Side-chain requirements of a nanobody directed at an acylphosphatase

The site on the acylphosphatase of Niastella yeongjuensis posed a problem of mixed chemistry. Small hydrophobic patches lay among charged side chains and glycine-containing loops with exposed backbone, so a binder had to cover apolar surface while satisfying the polar groups beside it. All structures and binding effects described here were computed rather than measured.

Target sequence: MEQTISITVIGLVQGVYYRQSTKEKALELGISGIVKNLPNGNVHILATGTAHQLDELVHWCKQGPPHAKVNSVNVEPMEKQVFMSFVIQRS

Starting nanobody: QVQLVESGGGLVQAGGSLRLSCAASGFTLSNYNAWWYRQAPGKEREWVAAINDDGRLTWYADSVKGRFTISRDNAKNTVYLQMNSLKPEDTAVYYCNVREVGVEDNPRRYWGQGTQVTVSA

Predicted starting complex, target first:
């Protein structure tokens, strides 16, 4: 069954195509949700999928795209949310 | 005019030291993460070191750990690379790259023109 997680990625993760690469990876895995840049320099993801799909996404988040330097990846379970697709959230 | 300029390269004997500077003009580095890369003739550009915008977090390639130190002085709008215990294999053009933090759309990115470091035996 599907569940929702919150992922916070800490490091040099903005300006390195992290959000676009996250979207591409999520769509490849069949995950829905959102990704956005935070003002503090972190990237935040809400992702809905199966446990296996979400484990694969979290594993990928620890590396990110080539120029990213990831310090840590914090995962929290969330009340289930339904998303139509996976999108980059902008203000 | 916006510029990012590296300096401090030169010729040095093995075992010696150099300090590279990466200075910004026309924009403020305090909202930018910074990377150093290097490229030797006939080789692909390789990553060397990185530092976050406030200087609290640093990363190093295995080949330079313990010998190189990245730092920044945001008041002087400059990022530094202190290179100690230099080896002939450190010979390369060194490039500074900075990328904007906290921006949702199209974060700005700048590259410097590079500075030559040559380490003789």
């Amino acid at each position: 069954m599907e569940q929702t997680i919150s992922i916070t990625v800490i490091g040099l993760v903005q300006g390195v195509y992290y959000r676009q690469s996250t979207k591409e990876k999520a769509l490849e895995l069949g995950i829905s949700g959102i990704v956005k840049n935070l003002p503090n320099g972190n990237v935040h993801i809400l992702a809905t999928g199966t446990a296996h799909q979400l484990d694969e996404l979290v594993h990928w988040c620890k590396q990110g795209p080539p120029h990213a330097k990831v310090n840590s990846v914090n995962v929290e379970p969330m009340e289930k949310q339904v998303f139509m697709s996976f999108v980059i959230q902008r203000s | 005019q916006v510029q990012l300029v590296e300096s401090g390269g030169g010729l040095v004997q093995a075992g010696g030291s150099l300090r590279l500077s990466c200075a910004a003009s026309g924009f403020t580095l305090s909202n930018y993460n910074a990377w150093w890369y290097r490229q030797a003739p006939g080789k692909e550009r390789e990553w060397v070191a990185a530092i976050n915008d406030d200087g609290r977090l640093t990363w190093y390639a295995d080949s330079v750990k313990g010998r190189f130190t990245i730092s920044r002085d945001n008041a002087k709008n400059t990022v530094y690379l202190q290179m100690n215990s230099l080896k002939p294999e450190d010979t390369a053009v060194y490039y500074c790259n900075v990328r904007e933090v906290g921006v949702e759309d199209n974060p700005r990115r700048y590259w410097g023109q590079g500075t030559q470091v040559t380490v003789s035996a």

Residues were numbered sequentially along each chain, not by an antibody scheme. Every substitution was in the nanobody, and each design was compared with the baseline, the best design up to that point.

For W35T+R109K, predicted binding went down. W35 in CDR1 had covered target L12 and V16 and hydrogen-bonded to the backbone of target H67, while R109 in CDR3 had bonded to the backbone of target G15 and lain against target Y17. Both replacements offered less surface, but no reliable pose emerged to show which loss mattered.

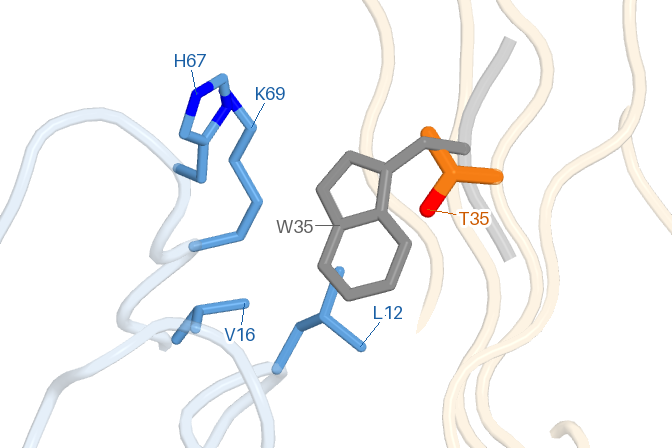
W35T near target L12, V16, H67 and K69, with the old side chain gray, the new one orange and target residues blue, as in all close-ups. The close-ups each come from a single predicted structure, whose polar contacts are dashed; the text goes by what most predictions agree on, which may be fewer bonds.

With N33K+A50P, modelled binding deteriorated. N33 in CDR1 had rested on target L12, and A50 in CDR2 had grazed target L12 and K69. Lysine may have suited the leucine poorly, or proline may have strained the backbone, although the complex was too uncertain to tell.

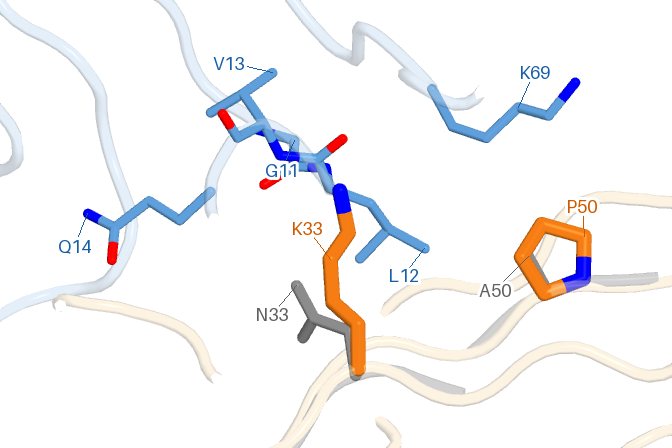
N33K+A50P, laid onto the earlier design's pose, near target L12, Q14 and K69.

The model indicated impaired binding for A50V+R99Y. R99 in CDR3 had contacted target G15 and H67, donating a hydrogen bond to the glycine's backbone. Tyrosine removed that guanidinium group and valine added bulk at the fringe of the interface, but without a dependable pose neither could be blamed.

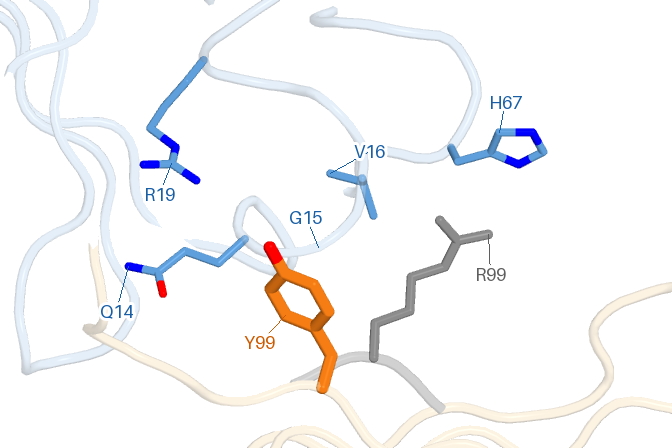
R99Y near target Q14, G15, V16 and H67.

I51R appeared to hurt predicted binding. I51 in CDR2 had only brushed target L12, and the variant could not be placed with confidence. Because this isoleucine usually faces a nanobody's core, a charge there may have disturbed the loop's support.

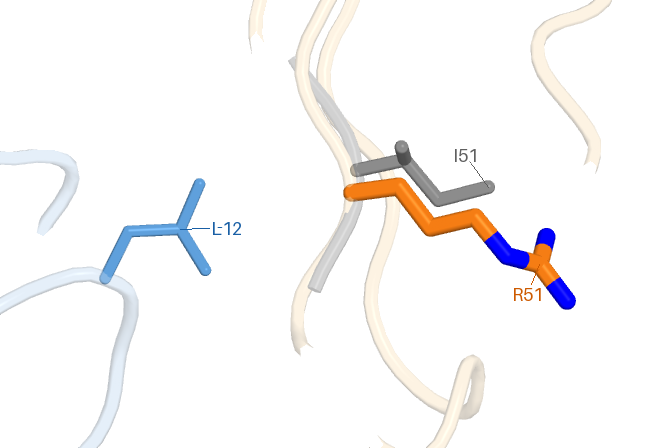
I51R near target L12.

Predicted binding fell with G102P+D105G, again leaving the pose uncertain. In CDR3, the backbone of G102 had hydrogen-bonded to target Q14, and D105 had formed a salt bridge with target R90. Proline restricts the backbone and lacks an amide hydrogen, while glycine cannot pair with a charge, so either could have been responsible. The starting nanobody remained the baseline.

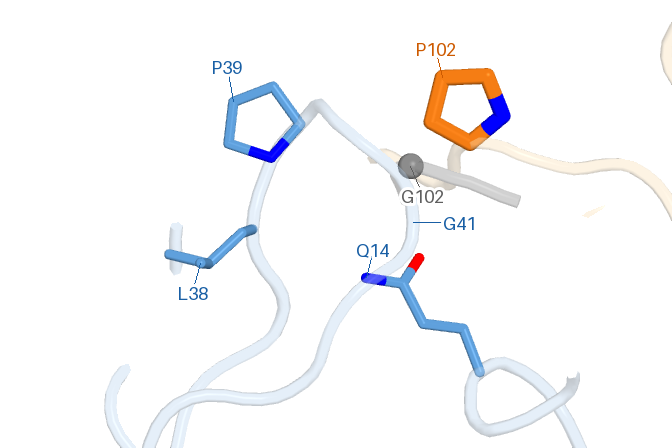
G102P near target Q14, L38, P39 and G41.

With N33S+D53H, modelled binding improved greatly, and this design became the baseline. S33 kept the contact with target L12, while H53 in CDR2 just reached target N40, where aspartate had made no lasting contact. Binder W35 gained packing against target K69 but lost its hydrogen bond to target H67, from which framework Y37 disengaged altogether. The interface seemed to have resettled, though these contacts neither explained so large a gain nor assigned it to one substitution.

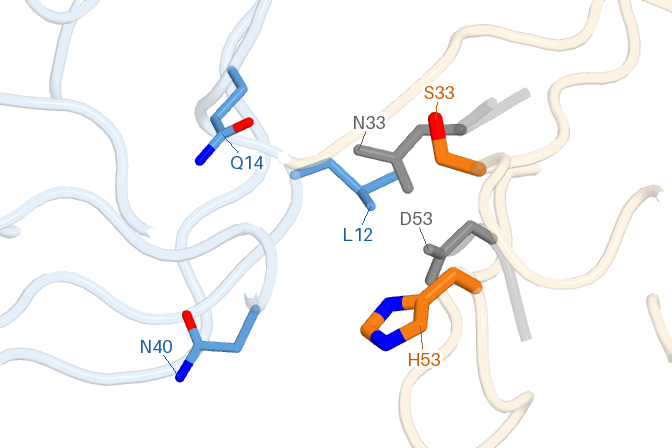
N33S+D53H near target L12, Q14 and N40.

L57A gave impaired binding in the model and was not kept. L57 in CDR2 had lain against target N71, which alanine no longer steadily reached, and binder W35 lost target K69. New hydrogen bonds, from binder W59 to target N71 and binder R99 to the target G15 backbone, apparently did not make up for the lost packing.

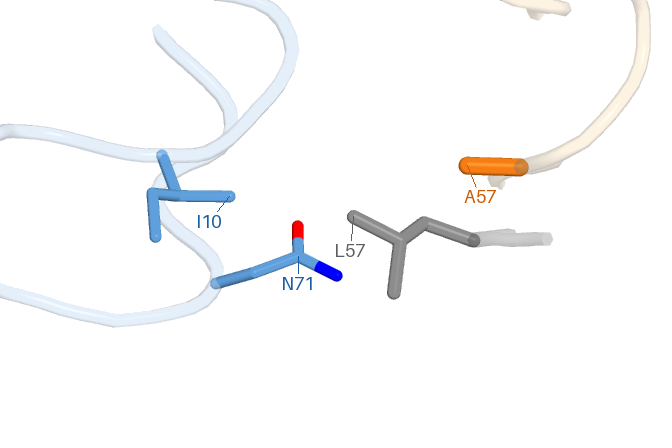
L57A near target I10 and N71.

N52L+E104T seemed to hurt predicted binding severely. E104 in CDR3 had formed a salt bridge with target R19, lain along target R90 and S91, and hydrogen-bonded to the latter's backbone. The shorter, neutral threonine kept R90 and made a backbone hydrogen bond to R19, but lost the salt bridge and S91. Position 52 in CDR2 stayed marginal, and binder W35 lost target K69. The missing carboxylate was a plausible, though not isolated, cause.

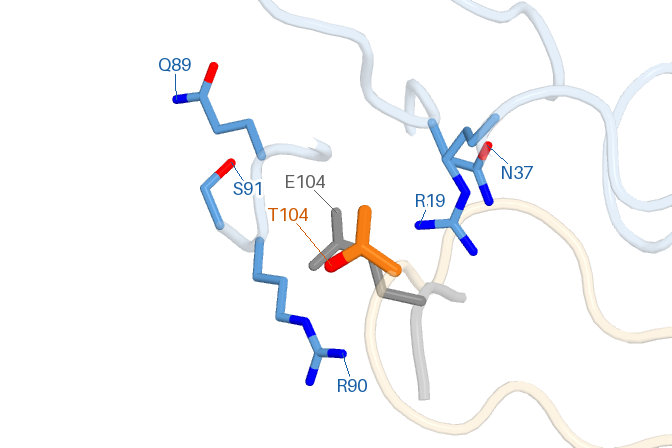
E104T near target R19, N37, R90 and S91.

Predicted binding dropped sharply with W59Q+R109L, and no trustworthy pose was found. W59 in CDR2 had spanned target G11, L12 and K69, and R109 had bonded to the target G15 backbone. Glutamine lacks the broad indole face and a leucine side chain cannot donate a hydrogen bond, so both contacts were probably compromised.

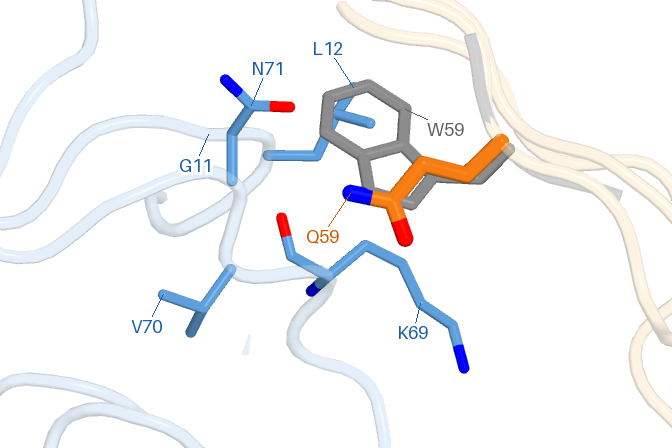
W59Q near target G11, L12, K69 and N71.

For N52T+E104T, modelled binding deteriorated greatly, without a settled pose. N52 had only skimmed target L12, whereas E104 had engaged target R19, R90 and S91. A repeated loss with a different residue at 52 strengthened the suspicion that the glutamate mattered, although E104T was not examined alone.

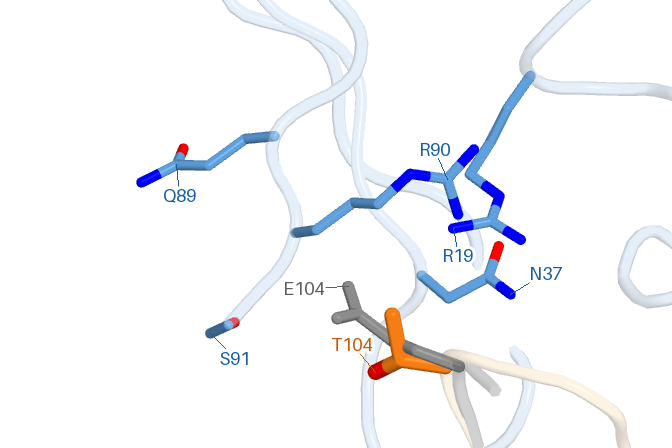
E104T, laid onto the earlier design's pose, near target R19, R90 and S91.

The model indicated heavily impaired binding for G102F+V103S, both in CDR3. F102 retained the backbone bond to target Q14 and added packing on target P39, N40 and G41. S103 made a backbone bond to target N37, which valine had only grazed, and binder P107 settled against target G15. These added contacts did not explain the loss; the loop may have needed glycine's conformational freedom or valine's shape.

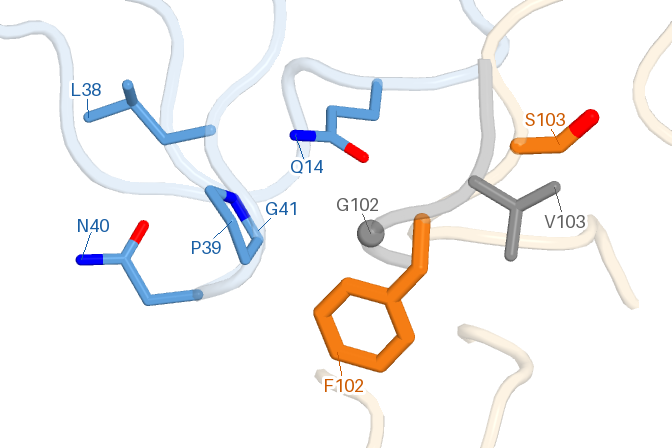
G102F+V103S near target Q14, P39, N40 and G41.

V101I+R108K appeared to help predicted binding, and both CDR3 substitutions entered the baseline. V101 had scarcely reached target Q14 and G41, whereas the longer isoleucine packed against G41. Since glycine has no side chain, an extra methylene could plausibly fill the space over its backbone. Neither residue at 108 held a steady target contact.

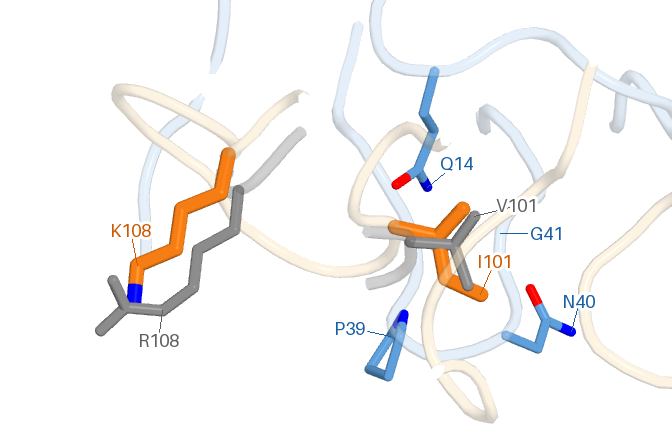
V101I+R108K near target Q14, P39, N40 and G41.

Predicted binding stayed about the same with the reversion K108R, so the baseline kept lysine. Again neither side chain engaged the target, which pointed to V101I as the source of the preceding gain.

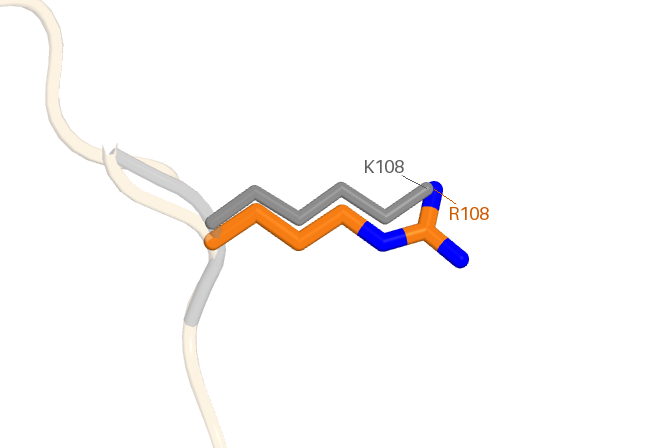
K108R, with no target residue close enough to be drawn.

With W35F+R99Y, modelled binding deteriorated markedly. W35 had covered target L12, V16 and K69, but the smaller phenylalanine held only L12. Y99 pressed on target Q14 and G15, where arginine had by now been only lightly touching G15 and V16. Binder A50 gained target L12 and binder W59 bonded to target N71, yet binder L57 left N71, and binder V103 and E104 lost their backbone bonds to target N37 and R19. Either ring may have shifted the fit.

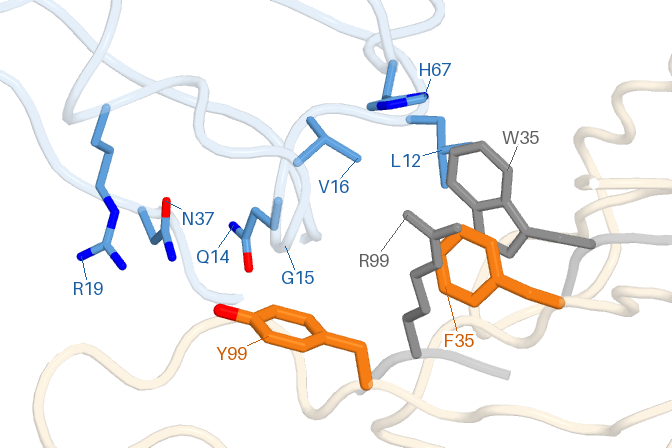
W35F+R99Y near target L12, Q14, G15, V16 and H67.

D105R+R109G gave strongly impaired binding in the model. The salt bridge from D105 to target R90 disappeared, as did the packing and hydrogen bond of R109 at target G15, and binder W35 lost target K69. Neither replacement made a steady contact. Arginine at 105 probably faced repulsion from target R90, but its share of the loss could not be separated.

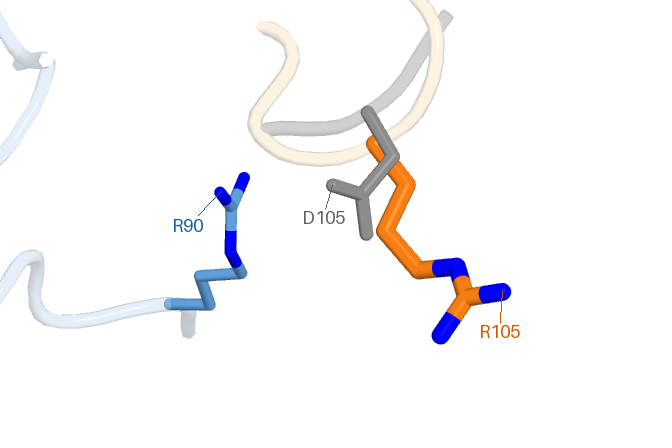
D105R near target R90.

R99I seemed to help predicted binding substantially and was carried into the baseline. Arginine had brushed target G15 and V16, and isoleucine only brushed these and target Q14, so the contacts did not account for the gain. A compact apolar residue may have avoided burying a poorly paired charge, without the bulk of the tyrosine in earlier designs.

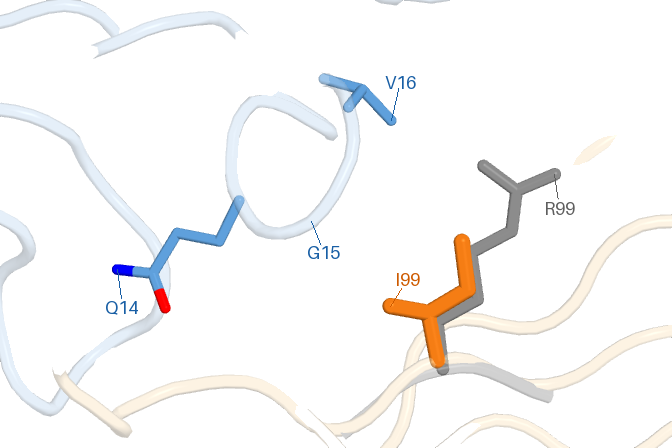
R99I near target Q14, G15 and V16.

Predicted binding went down steeply with W59E. Tryptophan had extended over target G11, L12, K69 and N71, whereas glutamate kept only L12 and K69 and formed no salt bridge with the lysine. Binder L57 gained target G11, but binder S33 lost target L12. In keeping with the earlier design carrying glutamine, this surface seemed to require a broad ring more than a polar partner.

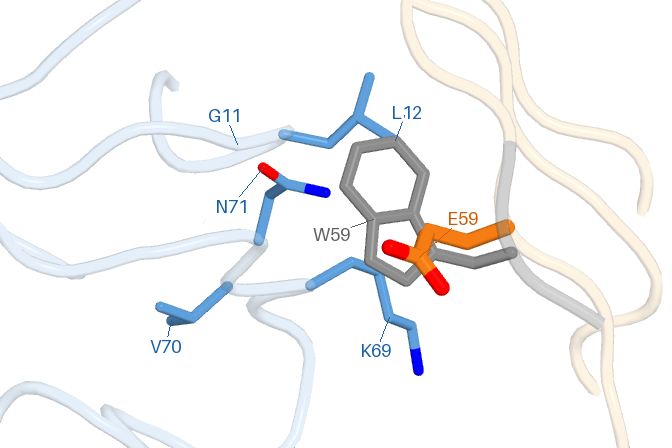
W59E near target G11, L12, K69 and N71.

For G102N+V103I, modelled binding deteriorated greatly, and the baseline stood. N102 kept the backbone bond to target Q14 and added contact with target P39, while I103 lost valine's backbone bond to target N37. Every design replacing G102 had fared worse, consistent with a need for glycine, though each carried a second substitution.

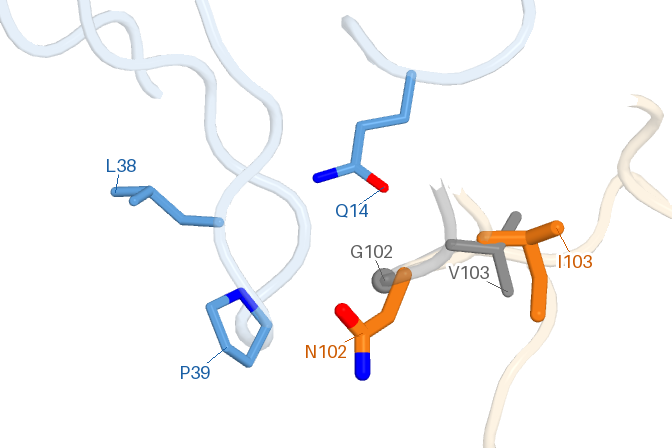
G102N+V103I near target Q14, L38 and P39.

The best design overall carried N33S+D53H+R99I+V101I+R108K. It had a confidently modelled interface and was predicted to bind far better than the starting nanobody.

Final sequence: QVQLVESGGGLVQAGGSLRLSCAASGFTLSNYSAWWYRQAPGKEREWVAAINHDGRLTWYADSVKGRFTISRDNAKNTVYLQMNSLKPEDTAVYYCNVIEIGVEDNPKRYWGQGTQVTVSA

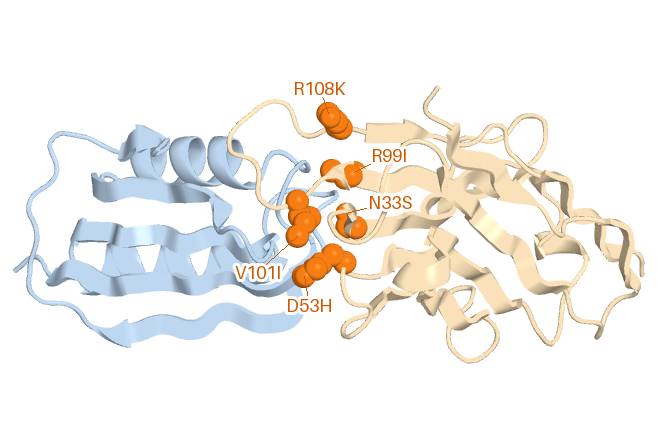
The final complex, with the target pale blue, the binder pale orange and side chains differing from the start as orange spheres.

Taken together, the predictions favored broad hydrophobic cover over target L12 and its neighbours, supplied by binder W35 and W59, with L57 on target N71 and framework W47 on target K69. In CDR3 they favored isoleucine at 99 beside target G15 and V16, isoleucine at 101 against target G41, and G102 and V103 bonding through their backbones to target Q14 and N37. Acidic E104 and D105 suited the region of target R19, R90 and S91, and R109 supplied a donor to the target G15 backbone. S33 and H53 were favored as a pair, while 108 accepted either basic residue.

The predictions argued most directly against glutamate at 59, alanine at 57 and arginine at 51. On the weaker evidence of paired substitutions, they also disfavored shrinking W35, placing tyrosine at 99, giving 102 a side chain, or removing the charges at 104, 105 and 109.